Biochemist: The target is a protein adenylyltransferase from Mycoplasma.

Target sequence: MKANFIEEEFEINLSVKHLLELWDKNLLNTFQIGTFKGLSQIHSYIFKDVFDFNGQIRNVNISKNNAMFCLARYLKQNLELVDNMKQDTFNQIIDKYVEMNICHPFREGNGRSMRLWLDLILKKQLNVVVNWTNINKDDYLLAMTNSLIDSTNLKLLIKNNLTNKINDRSVYIKSIIKSYEYEGFKIDIK

Starting minibinder sequence: MPDLKNATEEQIKKIIEENDLDDVFELFFKAYKSGKISQKVYRLPNYLLAQAALEDGEDFEFVKD

Computed backbone of the complex, before any changes:
């Protein structure tokens, strides 16, 4: 379905405004780390007044680019299993991210919310975040597609682009721009 | 508990059909967590259930992200 240009622009602008508020008002520390509840909190904040389903588990089956995601009727069970995955090491954290991506719990906005979710886990557990601006879109999307079978390339790609600049607003802003680019949106942030 | 490391798709379909799905997901998760199966094998129940839904003619929505 083609999105209305005005509706897409509204979605982009308001969700970006909410992401800036999270940083500028120091609200990122209010989310539960490494759980679906935390992801739901992130999605709810980012997409309030954007999606009426913000923060809610979908009740429809979805697919993207020939990938089938977890069936809606089994989503709760699979999310509980992801919640119980270890997140002590880099490899465990990426395994958890891959499994959450397979769940794909929302009707829309999974990628944008999940990249922030991943960064918050990495920040808490390892004192790093992903420097997303350094990860080319085609490389990232291919690595994510391959991660359904083998996550080795995704792990290398992310590991080689970690940064300890976890309190740098410029890193955060550039990561938002890249995260939206991965989903096909070109955005410009002041 | 069957040997999940080398289980075929047909054997896993039987496990799915014969058991409560909560028990199947927990069985595979425990095997994965203990190192007995790969992440790829751990995913098979979800993949097979999605395939069956598609073959049964269930609708899937295309999404952007």
């Amino acid at each position: 379905m083609k999105a209305n240009f005005i509706e897409e622009e509204f979605e982009i602008n308001l969700s970006v405004k909410h992401l800036l508020e999270l940083w500028d008002k120091n609200l990122l520390n209010t989310f539960q780390i490494g759980t679906f509840k935390g992801l739901s909190q992130i999605h709810s904040y980012i997409f309030k007044d954007v999606f009426d389903f913000n923060g809610q588990i979908r009740n429809v089956n979805i697919s993207k680019n020939n990938a089938m995601f977890c069936l809606a009727r089994y989503l709760k069970q699979n999310l509980e299993l992801v919640d119980n995955m270890k997140q002590d090491t880099f490899n465990q954290i990426i395994d958890k991210y891959v499994e959450m991506n397979i769940c794909h719990p929302f009707r829309e906005g999974n990628g944008r919310s999940m990249r922030l979710w991943l960064d918050l886990i990495l920040k808490k557990q390892l004192n790093v975040v992903v420097n997303w601006t350094n990860i080319n879109k085609d490389d990232y999307l291919l690595a994510m597609t391959n991660s359904l079978i083998d996550s080795t390339n995704l792990k290398l790609l992310i590991k080689n682009n970690l940064t300890n600049k976890i309190n740098d607003r410029s890193v955060y802003i550039k990561s938002i721009i890249k995260s939206y680019e991965y989903e096909g949106f070109k955005i410009d942030i002041k | 508990m069957p040997d999940l490391k080398n289980a075929t798709e047909e054997q896993i379909k039987k496990i799915i059909e014969e058991n409560d799905l909560d028990d199947v997901f927990e069985l595979f998760f425990k095997a994965y967590k203990s190192g007995k199966i790969s992440q790829k094998v751990y995913r098979l129940p979800n993949y097979l259930l999605a395939q069956a839904a598609l073959e049964d003619g269930e609708d899937f929505e295309f999404v952007k992200d």

Structural biologist: Every structure here is computed, and every verdict on binding is a prediction from a modelled interface, not a measurement.

Biochemist: The first trial is L49I, in the binder's third helix. What happens?

Structural biologist: It underperforms the starting design in silico. Binder Leu49 rests against target Tyr74, and with isoleucine the binder cannot be placed reliably. The two side chains are the same size, but isoleucine branches closer to the backbone, which may suit the helix or the tyrosine ring less well. The starting sequence remains the working design.

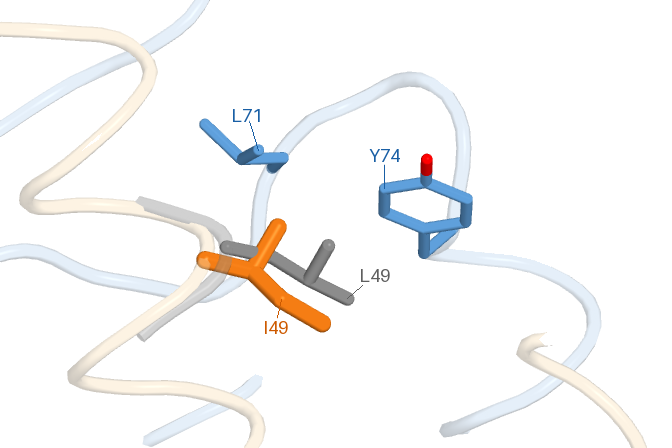
Close-up of L49I with target Leu71 and Tyr74, showing the old side chain in gray, the new one in orange and target residues in blue. Here and below, any dashes link polar atoms that lie close in one sampled model; a bond that most other predictions lack is treated as absent in the text.

Biochemist: What about L54R, further along that helix?

Structural biologist: The modelled interface is about as good as before, so Leu54 stays. Both leucine and arginine lie against target Met68. Arginine's long hydrocarbon stem probably stands in for leucine, while its charge finds no partner on the target.

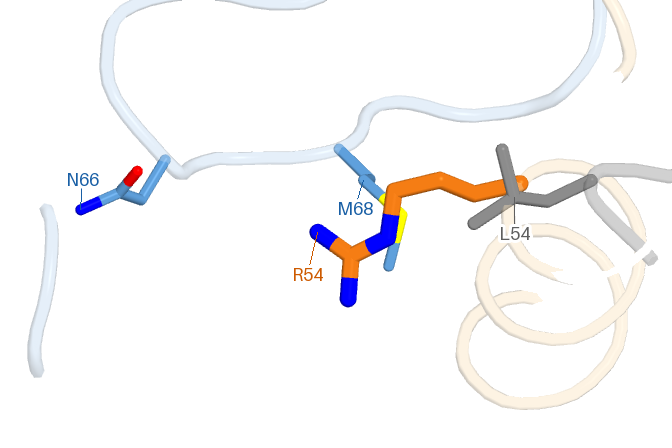
L54R with target Asn66 and Met68.

Biochemist: How does R43M/F60L fare, changing the third helix and the tail after it?

Structural biologist: It is a poorer predicted binder and is set aside. Binder Arg43 forms a salt bridge with target Glu99, touches Ile102 and Leu148, and hydrogen-bonds to the backbone of Ser147 and Leu148. Binder Phe60 nestles among target Asn61, Ile62, Met68 and Leu71. The variant has no dependable placement, and I cannot separate the loss of the charge from the loss of the ring.

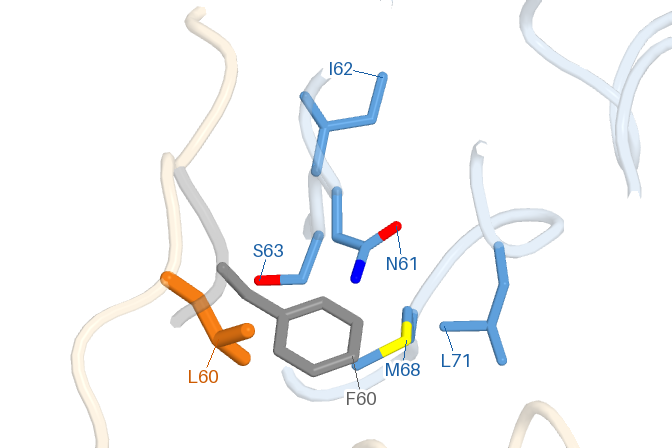
F60L with target Asn61, Ile62, Met68 and Leu71.

Biochemist: And F29M/L49M, with a methionine in each of the second and third helices?

Structural biologist: The modelled interface deteriorates, and neither substitution is kept. Binder Phe29 covers target Leu81, Asn84 and Met85, while binder Leu49 meets target Tyr74. With the methionines, the binder's position becomes uncertain. These flexible side chains may hold a shape less well despite being hydrophobic, but either could be responsible.

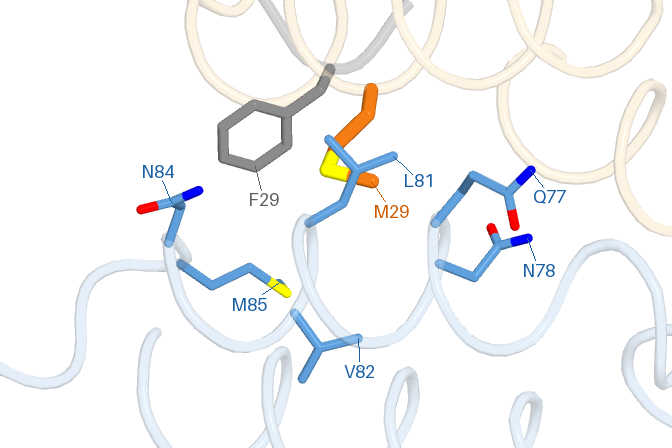
F29M, overlaid on the earlier design's pose, with target Gln77, Leu81, Asn84 and Met85.

Biochemist: What does A50S/E58K do, in the third helix and the tail?

Structural biologist: This pair underperforms in silico, leaving the working design unchanged. Binder Ala50 sits against target Met68 and Leu71, and binder Glu58 makes a hydrogen bond to target Asn61 and a salt bridge with Arg73. No convincing complex emerges for the variant. Serine would bring a hydroxyl onto a greasy patch, and lysine would face a positive charge, so both are plausible culprits.

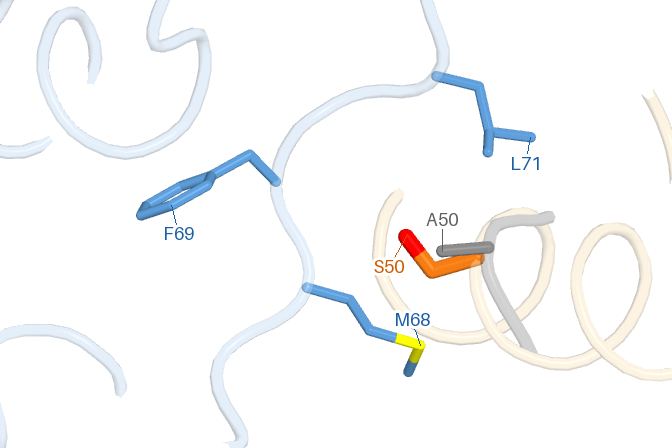
A50S, overlaid on the earlier design's pose, with target Met68, Phe69 and Leu71.

Biochemist: How about E26I, in the second helix?

Structural biologist: It outperforms the starting sequence in silico and becomes the working design. Binder Glu26 only grazes target Leu81, and isoleucine makes no consistent contact with the target. The contacts do not explain this gain.

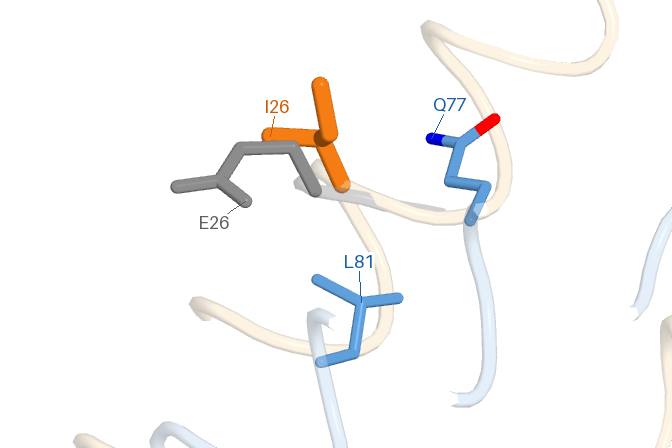
E26I with target Gln77 and Leu81.

Biochemist: With Ile26 in place, what comes of R43I?

Structural biologist: The modelled interface improves, and Ile43 is carried forward. It gives up arginine's salt bridge to target Glu99 and its hydrogen bonds to the target backbone, but keeps the contacts with target Ile102 and Leu148. I infer that a compact hydrophobic side chain suits this nonpolar patch well enough to make the charge dispensable. The earlier methionine came with F60L, so it does not test that idea cleanly.

Contacts shift on the second helix too. Binder Asp22 gains a salt bridge with target Arg73, and the backbones of binder Leu21 and Asp22 gain hydrogen bonds to target Tyr74. Meanwhile, Leu21 stops packing against that tyrosine, and binder Phe29 leaves target Asn84 and Met85.

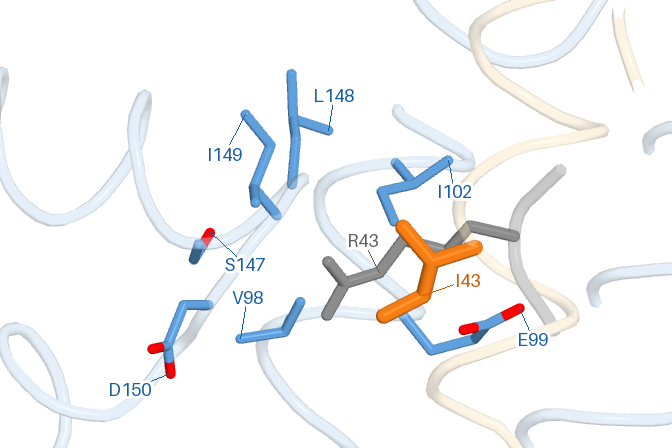
R43I with target Glu99, Ile102, Ser147 and Leu148.

Biochemist: What is the effect of E61L, in the tail?

Structural biologist: Predicted binding is essentially unchanged, and the working design keeps Glu61. Leucine loses the salt bridge with target Arg107 and the contact with Val60, touching target Ile62 instead. The backbone-to-backbone hydrogen bonds with target Asn61 and Ser63 survive, which may be why such a different side chain is tolerated.

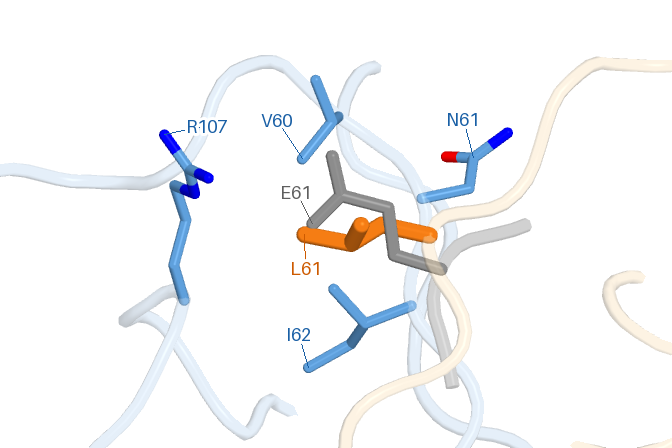
E61L with target Val60, Asn61, Ile62 and Arg107.

Biochemist: And D65Q, at the binder's C-terminus?

Structural biologist: That is a far poorer predicted binder, so Asp65 stays. The aspartate forms a salt bridge with target Arg112 and hydrogen bonds with Glu108 and Gly109, although it also lies against the like-charged target Glu183. Glutamine merely brushes target Lys64 and Glu183. Elsewhere, binder Gln51 picks up target Met68, but binder Lys33 and Gln39 lose their packing against target Leu81 and Asp95, respectively. The short acidic side chain seems to pin down the tail, outweighing any repulsion.

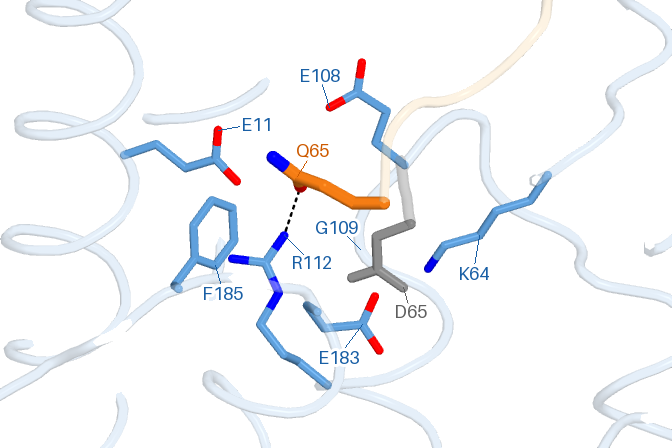
D65Q with target Lys64, Glu108, Gly109, Arg112 and Glu183.

Biochemist: Where does Q39Y, in the third helix, leave things?

Structural biologist: The modelled interface deteriorates sharply, and the substitution is dropped. Binder Gln39 lies against target Asp95 and hydrogen-bonds to its backbone and to target Glu99. Tyrosine trades all that for a contact with target Met85. Packing also disappears between binder Phe25 and target Asn78, binder Lys33 and target Leu81, and binder Ile43 and target Leu148. A slender amide apparently fits this acidic spot, whereas a bulky ring may unsettle both helices.

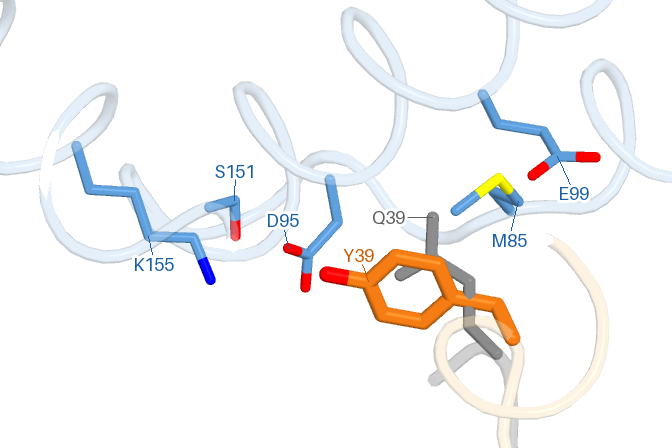
Q39Y with target Met85, Asp95 and Glu99.

Biochemist: What about Y32V/F60L, in the second helix and the tail?

Structural biologist: It underperforms by a wide margin in silico and is not adopted. Binder Tyr32 leans on target Leu81, and binder Phe60 on target Asn61, Ile62 and Met68. Without the two rings, the binder finds no trustworthy position, perhaps because the smaller side chains leave gaps. Both trials containing F60L fare worse, but neither isolates it.

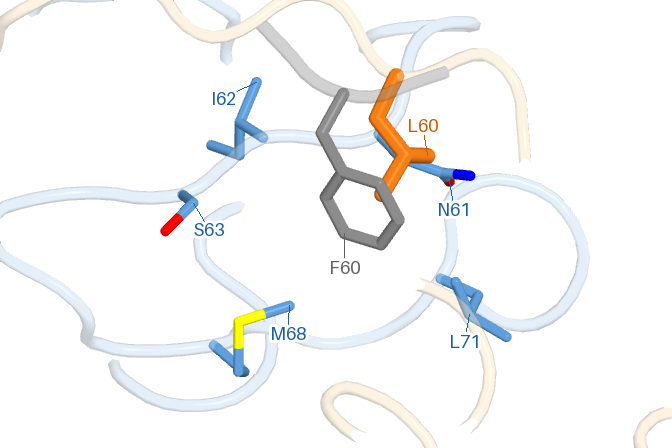
F60L, overlaid on the earlier design's pose, with target Asn61, Ile62 and Met68.

Biochemist: How does the tail respond to V63I?

Structural biologist: The variant is about level with the working design in silico, so Val63 remains. Either residue touches target Ile62, Lys64 and Glu108 and pairs its backbone with that of target Ser63. The extra carbon reaches no new partner.

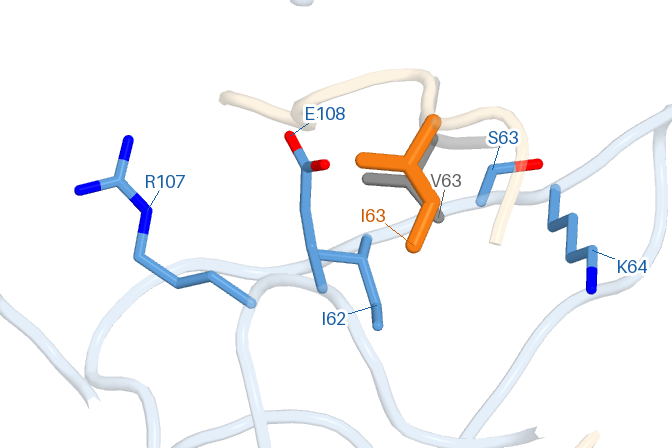
V63I with target Ile62, Ser63, Lys64 and Glu108.

Biochemist: And D22W/F29N, both in the second helix?

Structural biologist: The result is a much poorer predicted binder, and both are discarded. Binder Asp22 has its salt bridge to target Arg73, plus hydrogen bonds and packing with Tyr74. Binder Phe29 now rests on target Gln77 and Leu81. The variant's placement is unresolved. Tryptophan replaces a well-matched charge with bulk, and asparagine removes a broad nonpolar face, so either or both could do the damage.

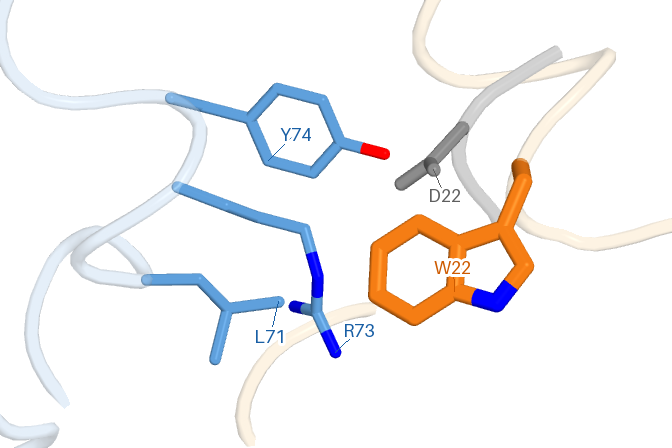
D22W with target Leu71, Arg73 and Tyr74.

Biochemist: What happens with I26E/E61L, which restores the original residue at binder position 26 and revisits leucine at 61?

Structural biologist: It is a better predicted binder and becomes the working design. Binder Glu26 now hydrogen-bonds to target Gln77, where isoleucine had no lasting contact. Binder Leu61 loses the salt bridge to target Arg107 but retains the contact with Val60 and the backbone bonds to Asn61 and Ser63. Binder Tyr32 also gains a hydrogen bond to target Glu99, and binder Tyr47 reaches target Ala67.

Since E61L alone makes little difference, the comparison points to Glu26, at least alongside Leu61. Yet removing that glutamate helps in the starting design. Its value seems to depend on context, possibly on how the second helix sits once Ile43 is present.

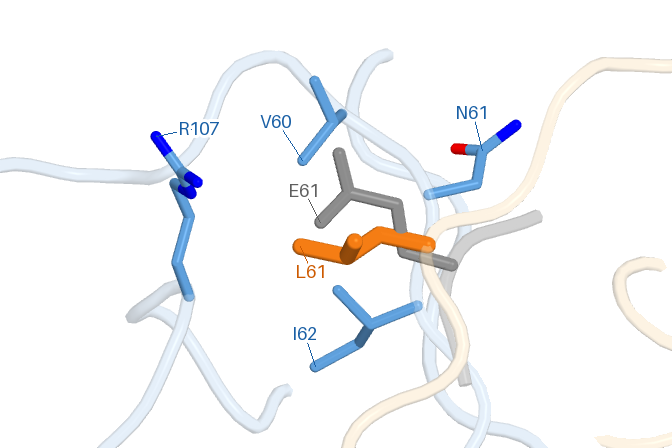
E61L with target Val60, Asn61, Ile62 and Arg107.

Biochemist: How does L21M/F29M do, in the second helix?

Structural biologist: The modelled interface deteriorates, so the working design stands. Binder Met21 preserves leucine's backbone hydrogen bond to target Tyr74. Binder Met29 still touches target Gln77 but loses phenylalanine's contact with Leu81. The contacts just gained by binder Glu26, Tyr32 and Tyr47 vanish as well. Losing the ring is a plausible cause, though position 29 is never changed alone.

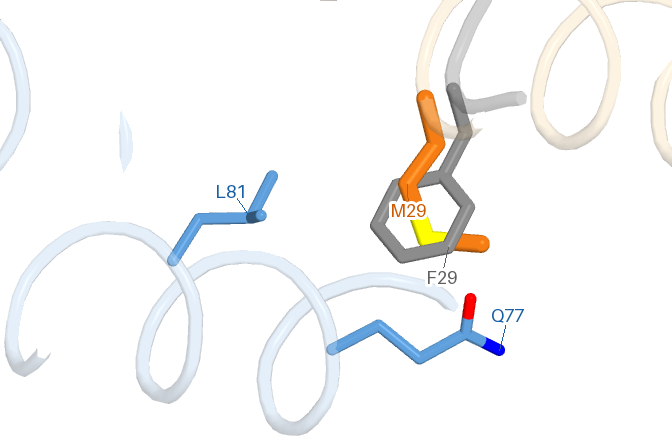
F29M with target Gln77 and Leu81.

Biochemist: Which design is best overall?

Structural biologist: The one carrying R43I/E61L, with position 26 back at its original glutamate. It far outperforms the starting design in silico, and its interface is predicted with confidence.

Final sequence: MPDLKNATEEQIKKIIEENDLDDVFELFFKAYKSGKISQKVYILPNYLLAQAALEDGEDFLFVKD

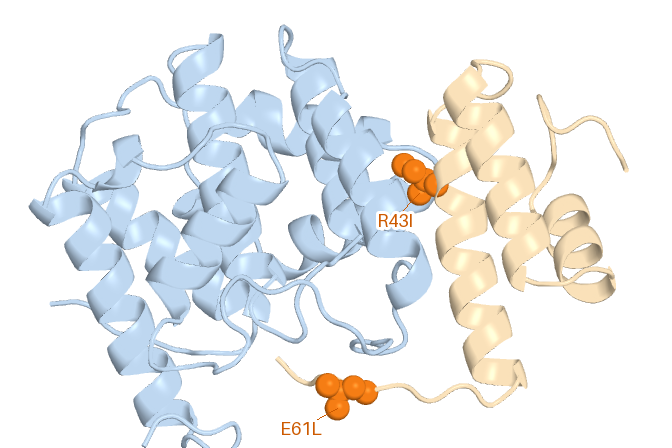
The whole final complex, with the target in pale blue, the binder in pale orange and the R43I/E61L side chains as orange spheres.

Biochemist: So what does this target want from a binder?

Structural biologist: The predictions favor two helices that combine hydrophobic packing with polar anchors, and a tail whose backbone pairs with target Asn61 and Ser63. Single substitutions give the clearest preferences: a compact hydrophobic residue at binder position 43 against target Leu148, glutamine at 39 for target Asp95 and Glu99, and leucine over isoleucine at 49. They also favor aspartate at 65 near a basic target residue, Arg112 earlier and Lys64 in the final model.

Paired substitutions suggest, less firmly, keeping aromatic rings at binder positions 29 and 32 over target Leu81 and at 60 against target Ile62 and Met68. The same goes for acids at 22 and 58 beside target Arg73, and alanine at 50 against target Met68 and Leu71. Binder positions 54, 61 and 63 tolerate the substitutions tried, while 26 depends on its surroundings. The predictions argue against a bulky ring at 39 or a neutral amide at 65 and, more tentatively, against replacing the interface's aromatic rings or removing the acids that face target Arg73.